Side-chain substitutions in a minibinder for an AcrR family regulator

The target was an AcrR family transcriptional regulator from Paraburkholderia, or possibly one domain of it: MKHGKHGLIAQAAHRLFQQQGFTATKMAQIASAAGMTAANLYVYFDSKLAILYEVYRSLARHSRRRRELRQCALIEALARRHRRAVPSRAFLNEMEVAVGSVRHAPA

The starting binder was a helical miniprotein of 63 residues: MSPSELLKAASKAKSLEEAIDVLIEFIQSHPNESPEAFVKDFAKVNPKLAEELLEIIREGEAQ

Predicted starting complex, target first:
């Protein structure tokens, strides 16, 4: 498991999100700030929203505030819906809950 | 980004993807303010996409 790389990428992304905002930040910028290529970054994360979720998950893990927990849950829900709303090279069938739950899904 | 600038972006959003981007900008810019209150204002300028965002917020709270 490459948990250290996920954290490194998330820290670099978090700084960029704070400096220039989420929308203005591109995956290539995050990769550069993390010391890797964009192609290598996509090995770890499918999108900047997936990276944002990792940022919020880390913050929630180190904080006991209800606000951070609620923000993390909201970012997670947004990331799930984002995969359905936008085609991405990495958001394919593996992220679809209905497909991934075939054994127990009512339909 | 100010709340008024975000609501202008909300009125121009044409997809759920764009609406999600606006909500994320709000969360990042105004971490101490309620996303639900913002989405109610969103609904005044883009009611269809606001309804979709509200469903996502309710989904996250139900977890």
């Amino acid at each position: 498991m490459k948990h250290g790389k996920h954290g490194l990428i998330a820290q670099a992304a978090h700084r960029l999100f704070q400096q220039q905002g989420f929308t203005a930040t591109k995956m290539a910028q995050i990769a550069s700030a993390a010391g890797m290529t964009a192609a290598n970054l996509y090995v770890y994360f499918d999108s900047k929203l997936a990276i944002l979720y990792e940022v919020y998950r880390s913050l929630a893990r180190h904080s006991r505030r209800r606000r951070e927990l609620r923000q993390c849950a909201l970012i997670e829900a947004l990331a799930r819906r984002h995969r359905r709303a936008v085609p991405s090279r990495a958001f394919l069938n593996e992220m679809e809950v209905a497909v991934g739950s075939v054994r127990h899904a009512p339909a | 980004m100010s709340p008024s600038e975000l609501l202008k972006a909300a009125s121009k959003a044409k997809s759920l993807e764009e609406a999600i981007d606006v909500l994320i900008e709000f969360i990042q810019s105004h971490p101490n303010e309620s996303p639900e209150a913002f989405v109610k204002d969103f609904a005044k300028v883009n009611p269809k996409l606001a309804e979709e965002l509200l469903e996502i917020i309710r989904e996250g709270e139900a977890q």

The site on the target combined a hydrophobic surface (Phe22, Leu49, Leu52, Leu74 and Leu78) with polar groups at Thr23, Tyr56 and His82 and several arginines, including Arg81. The binder met it mainly with its second and fourth helices. All structures and binding outcomes described here were computed, and none was checked by experiment. Each design made substitutions in the template, meaning the best binder found up to that point.

The first design, Ile27Ala, shortened a second-helix side chain that rested on target Leu74. Predicted affinity decreased sharply, and no reliable bound arrangement emerged. Alanine probably left too little hydrophobic surface to cover this part of the site.

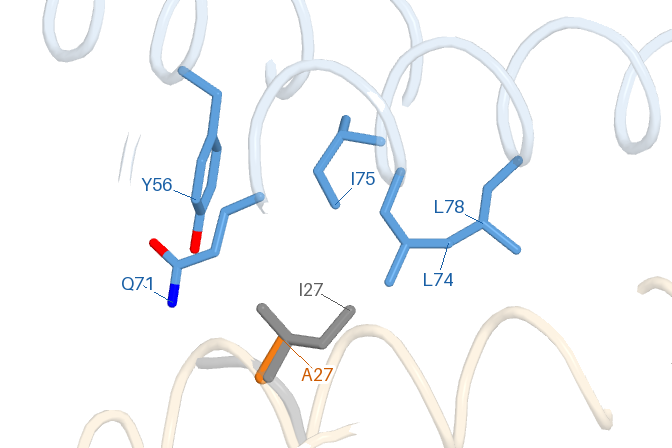
Ile27Ala laid onto the template's pose, with the old side chain gray, the new one orange, and target Tyr56, Gln71, Leu74, Ile75 and Leu78 blue. Each close-up shows one of several predicted models, with close polar atoms joined by dashes; the description keeps to bonds found in a majority of the models.

Ile24Ala made the same truncation one turn earlier, where isoleucine touched target Phe22, Leu49 and Leu52. This design came out ahead in the prediction and became the template. Alanine kept only the Phe22 contact, but binder Ile27 now reached target Ile75, and binder Gln28 lay against target Phe17. The smaller residue may have let the helix settle more closely.

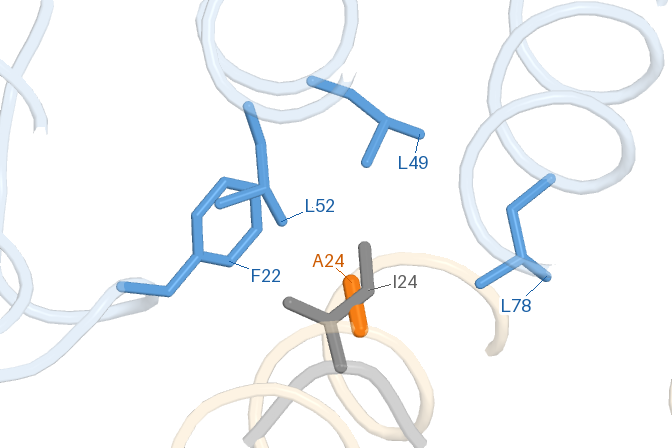
Ile24Ala beside target Phe22, Leu49, Leu52 and Leu78.

Leu16Phe enlarged a second-helix residue that only grazed target Arg81. Computed binding was essentially unchanged, and the template stayed. The ring lay against target Arg81 and Ala85, but other contacts shifted, and binder Ile20 lost its hold on Arg81. Gains and losses apparently cancelled.

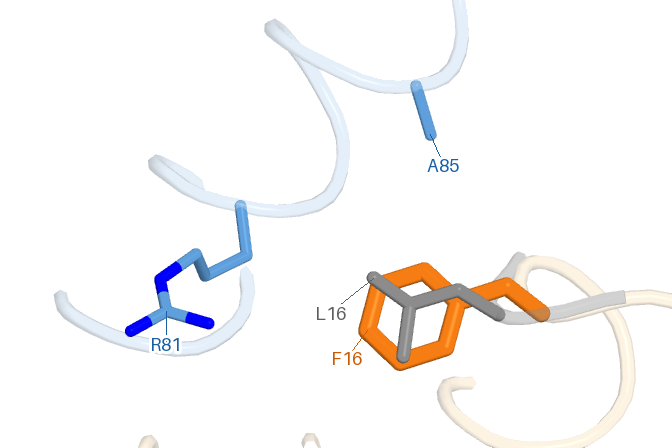
Leu16Phe near target Arg81 and Ala85.

Glu25Ser, Gln28Arg and Gly60Leu were made together. Binder Glu25 had hydrogen-bonded to the target loop at Phe22 and Thr23, Gln28 had touched target Phe17, and Gly60 had skimmed target Ala73 and Ala77. The predicted loss was large, leaving no dependable model of the complex. Serine may have been too short to reach the loop, although either larger residue could also have interfered.

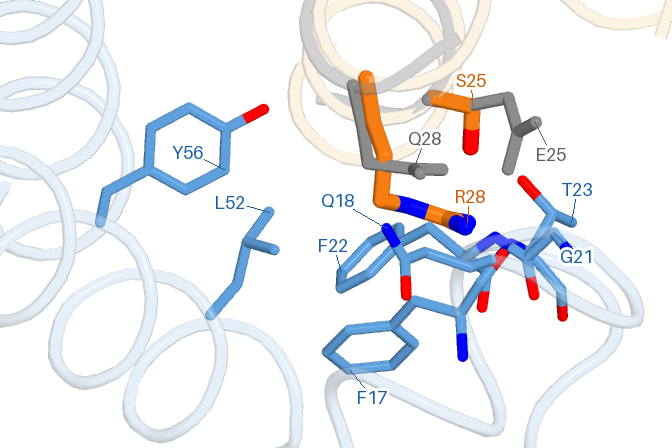
Gln28Arg and Glu25Ser laid onto the template's pose near target Phe17, Phe22, Thr23 and Tyr56.

Another design combined Leu16Met, Glu25Asp and Glu52Asp, shortening the loop-binding glutamate and changing two binder residues at the fringe of target Arg81. Predicted affinity was lower. Asp25 retained hydrogen bonds to target Thr23 but lost the one to the Phe22 backbone, while the other two positions stayed peripheral. Reduced reach at position 25 was a plausible cause, though it was not tested alone.

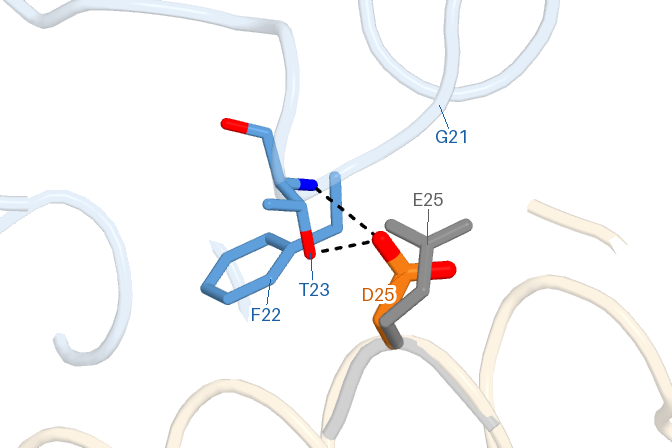
Glu25Asp beside target Gly21, Phe22 and Thr23.

In the fourth helix, Glu59Leu replaced a residue that formed a salt bridge with target Arg81. Computed binding went down steeply, and the binder could not be placed with confidence. Leucine cannot pair with arginine's positive charge, which suggested that the bridge helped position this helix.

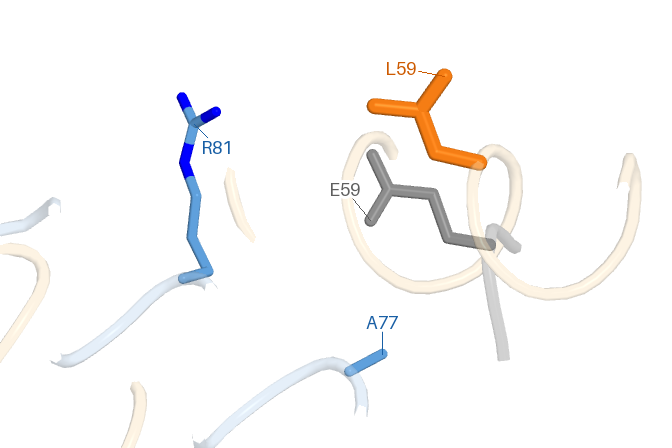
Glu59Leu with target Ala77 and Arg81.

Gln63Glu altered the binder's C-terminal residue, which had no persistent contact with the target. The design came out behind in the prediction. The glutamate formed a salt bridge with target Arg80 but also approached target Glu76, and repulsion between the acids may have outweighed the new pairing.

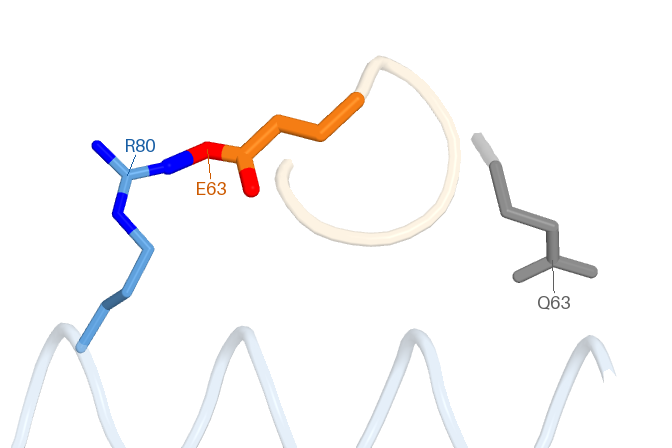
Gln63Glu near target Arg80, with the old binder laid onto the new pose.

Ala24Leu, Asn32Asp and Ile56Leu came next. Binder Ala24 had touched target Phe22, Asn32 had hydrogen-bonded to target Arg67, and Ile56 had nestled among target Ala77, Leu78 and Arg81. Predicted affinity was far lower, with no trustworthy binding geometry. Renewed bulk at position 24 may have contributed, but its effect could not be separated from the others.

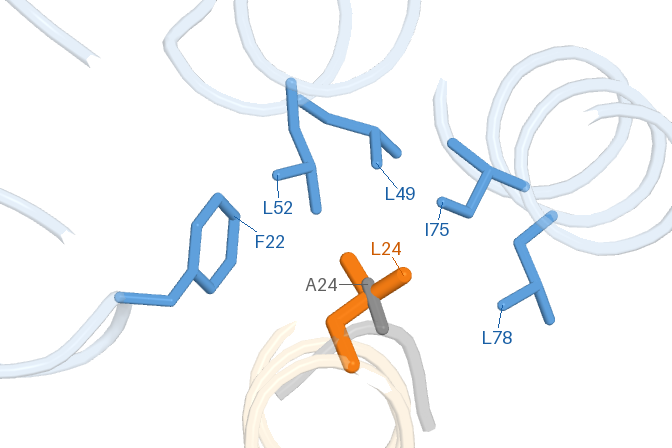
Ala24Leu among target Phe22, Leu49, Leu52, Ile75 and Leu78.

Pro31Tyr changed a binder loop residue that lightly brushed target Arg67 and Gln71. A large predicted loss followed, and the binder's placement became uncertain. Such faint contacts did not explain the result; proline may have held the loop in shape, or tyrosine may have lacked room.

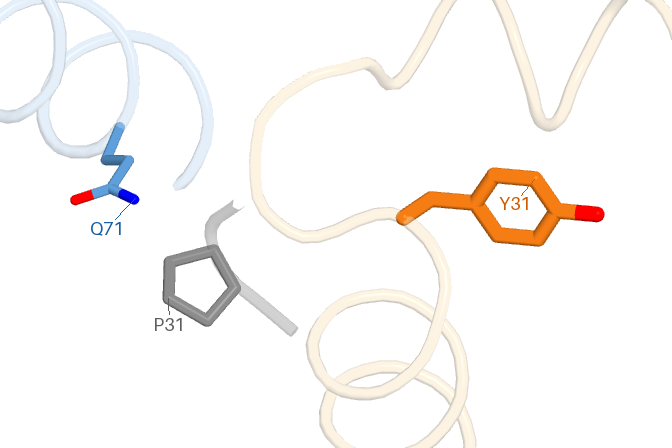
Pro31Tyr laid onto the template's pose beside target Gln71.

Pro35Asp, Ile57Leu and Gln63Glu joined the terminal substitution with changes at two binder residues that leaned on target Leu74. Computed binding went far down, and no convincing complex was found. Gln63Glu alone had cost less, so the other changes probably added to the loss, perhaps by putting a charge against the target's leucine.

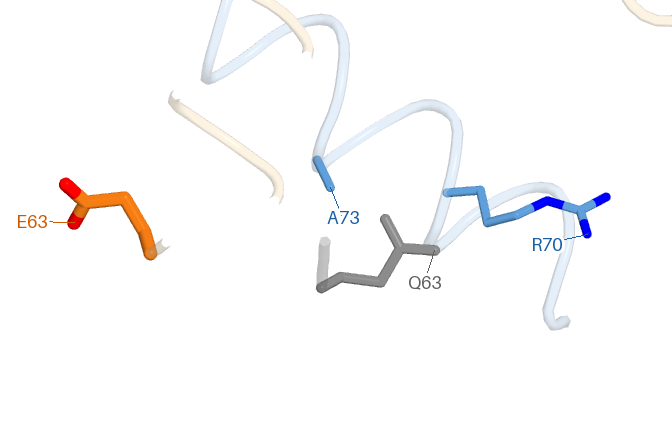
Gln63Glu laid onto the template's pose near target Arg70 and Ala73.

Gln28Glu exchanged the amide lying against target Phe17 for an acid of similar size. Predicted affinity decreased. The glutamate made only glancing contact with target Phe17, Gln18, Leu52 and Tyr56, and binder Ile20 no longer rested on target Arg81. A negative charge seemed poorly suited to this partly aromatic recess.

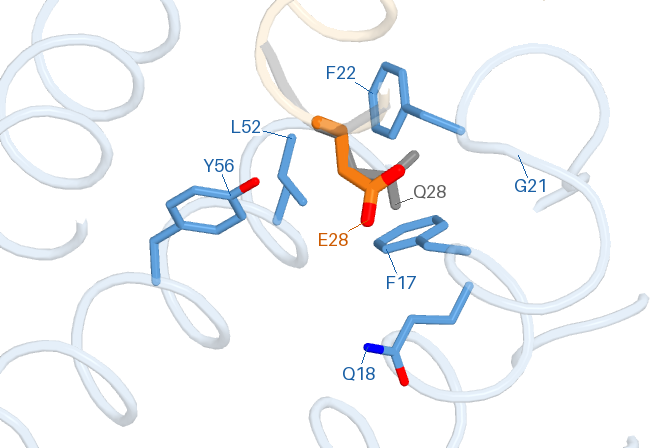
Gln28Glu among target Phe17, Gln18, Leu52 and Tyr56.

Glu25Gln, Gln28Arg and Glu59Ile replaced the binder's partners for the target's Phe22–Thr23 loop, Phe17 and Arg81, respectively. The design finished far behind in the prediction, without a well-defined bound position. Losing the salt bridge might have sufficed, as Glu59Leu suggested, so little could be concluded about the other two substitutions.

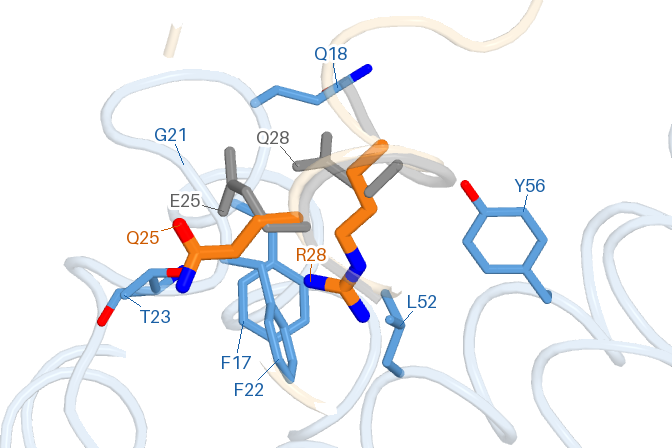
Gln28Arg and Glu25Gln laid onto the template's pose near target Phe17, Phe22, Thr23 and Tyr56.

Asn32Arg, Ile57Tyr and Glu59Asp changed residues that had engaged target Arg67, Leu74 and Arg81, respectively. Predicted affinity decreased greatly, and no contacts could be reliably assigned. Arginine facing arginine, a bulky ring and a shortened acid were all possible causes.

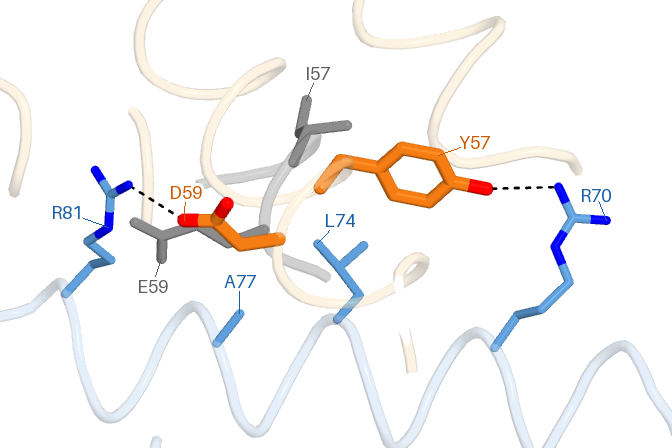
Ile57Tyr and Glu59Asp with target Arg70, Leu74, Ala77 and Arg81.

Gly60Ala added a methyl group where the fourth helix passed close to target Ala73 and Ala77. Computed binding went up, and the substitution joined Ile24Ala in the template. Alanine sat against target Ala73 and Leu74. It probably filled a small gap and may also have steadied the helix.

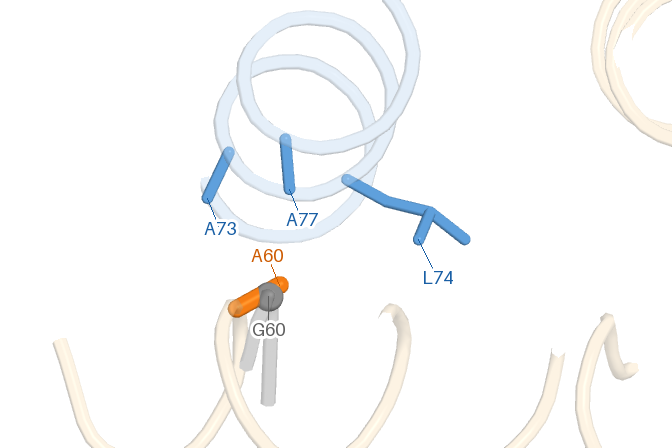
Gly60Ala beside target Ala73, Leu74 and Ala77.

Ile56Glu put an acid in place of the side chain lodged among target Ala77, Leu78 and Arg81. The result was a large predicted loss, with no credible docked structure. Despite the nearby arginine, this position appeared to need hydrophobic contact, and burying a carboxylate is generally costly.

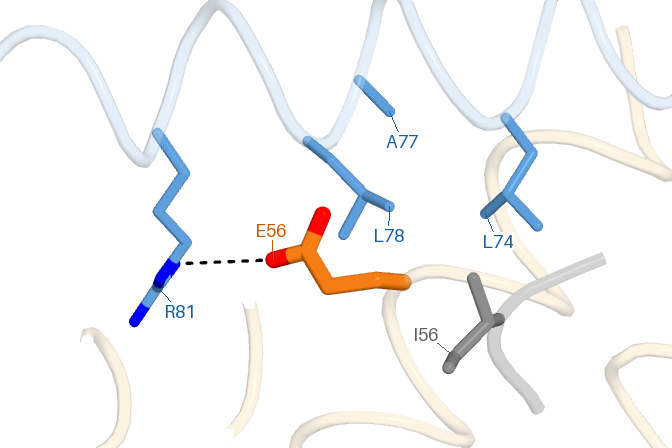
Ile56Glu among target Leu74, Ala77, Leu78 and Arg81.

Asp21Val, Ala24Tyr and Pro35Trp were tried together. Binder Asp21 had scarcely reached target Phe22 and Thr23, whereas Ala24 had rested on target Phe22 and Pro35 on target Leu74. Predicted affinity was much lower, and the binding mode was unresolved. Crowding by the new aromatic rings was a reasonable explanation, but no substitution was isolated.

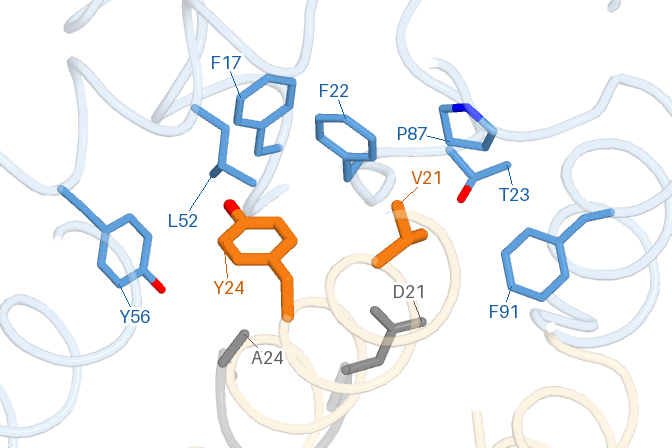
Ala24Tyr and Asp21Val with target residues including Phe17, Phe22, Thr23, Leu52 and Tyr56.

Asp21Met, Gln28His and Arg58Lys changed that same marginal aspartate, the glutamine on target Phe17, and a binder arginine with no lasting target contact. Predicted affinity increased, and all three entered the template. Met21 lay against target Phe22, Leu49 and His82. His28 kept the contact with target Phe17 and hydrogen-bonded to its backbone and to target Tyr56, while Lys58 remained unengaged. Binder Met1 also met target Thr23, although Glu25 lost contact with target Gly21, and Ile27 with target Tyr56. The gain probably arose at position 21, position 28 or both.

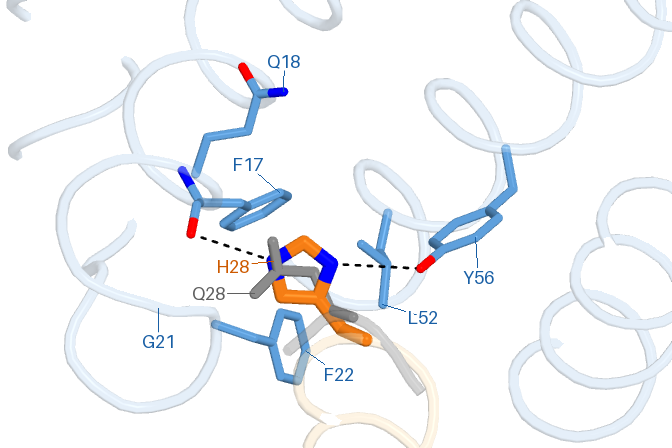
Gln28His among target Phe17, Gln18, Phe22 and Tyr56.

Met21Ile placed a branched side chain where methionine spanned target Phe22, Leu49 and His82. Computed binding went down. Isoleucine touched only Phe22, and binder His28 lost its hydrogen bond to the backbone of target Phe17. Methionine's length and flexibility seemed to matter beyond hydrophobicity alone.

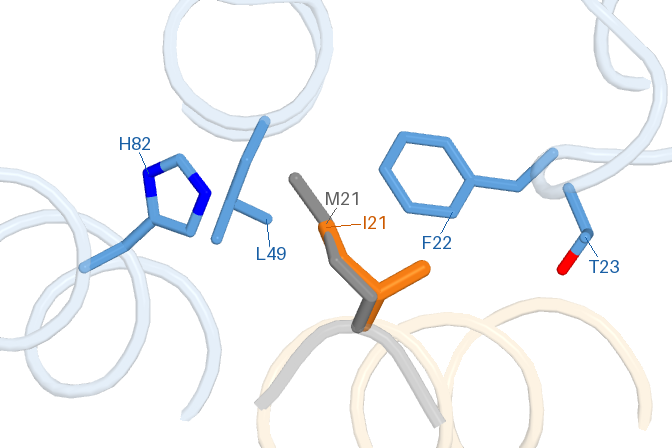
Met21Ile beside target Phe22, Thr23, Leu49 and His82.

The best design overall carried Asp21Met, Ile24Ala, Gln28His, Arg58Lys and Gly60Ala. Its predicted affinity was far higher than that of the starting binder, and its interface was modelled with confidence. Its sequence was: MSPSELLKAASKAKSLEEAIMVLAEFIHSHPNESPEAFVKDFAKVNPKLAEELLEIIKEAEAQ

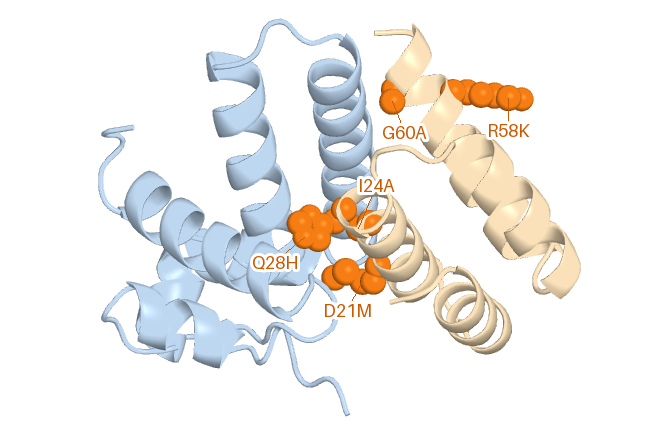
The final complex, with the target pale blue, the binder pale orange, and side chains that differ from the start as orange spheres.

The predictions favored a binder whose Ile20, Leu23, Ile27, Pro35, Ile56 and Ile57 covered the target helix around Leu74 and Leu78, with the clearest evidence for Ile27 and Ile56. Around this hydrophobic center they preferred small alanines at binder positions 24 and 60, and a long, flexible methionine at 21. The favored polar anchors were Glu25 for the target's Phe22–Thr23 loop, Glu59 for target Arg81, and His28 for target Phe17 and Tyr56, although the histidine was never tested alone. The predictions argued against truncating binder position 27, placing acids at 28, 56 or 63, removing the charge at 59, and replacing Pro31 with tyrosine. With less certainty, because those substitutions came in groups, they also disfavored shortening Glu25 and placing large side chains at 35 or 60.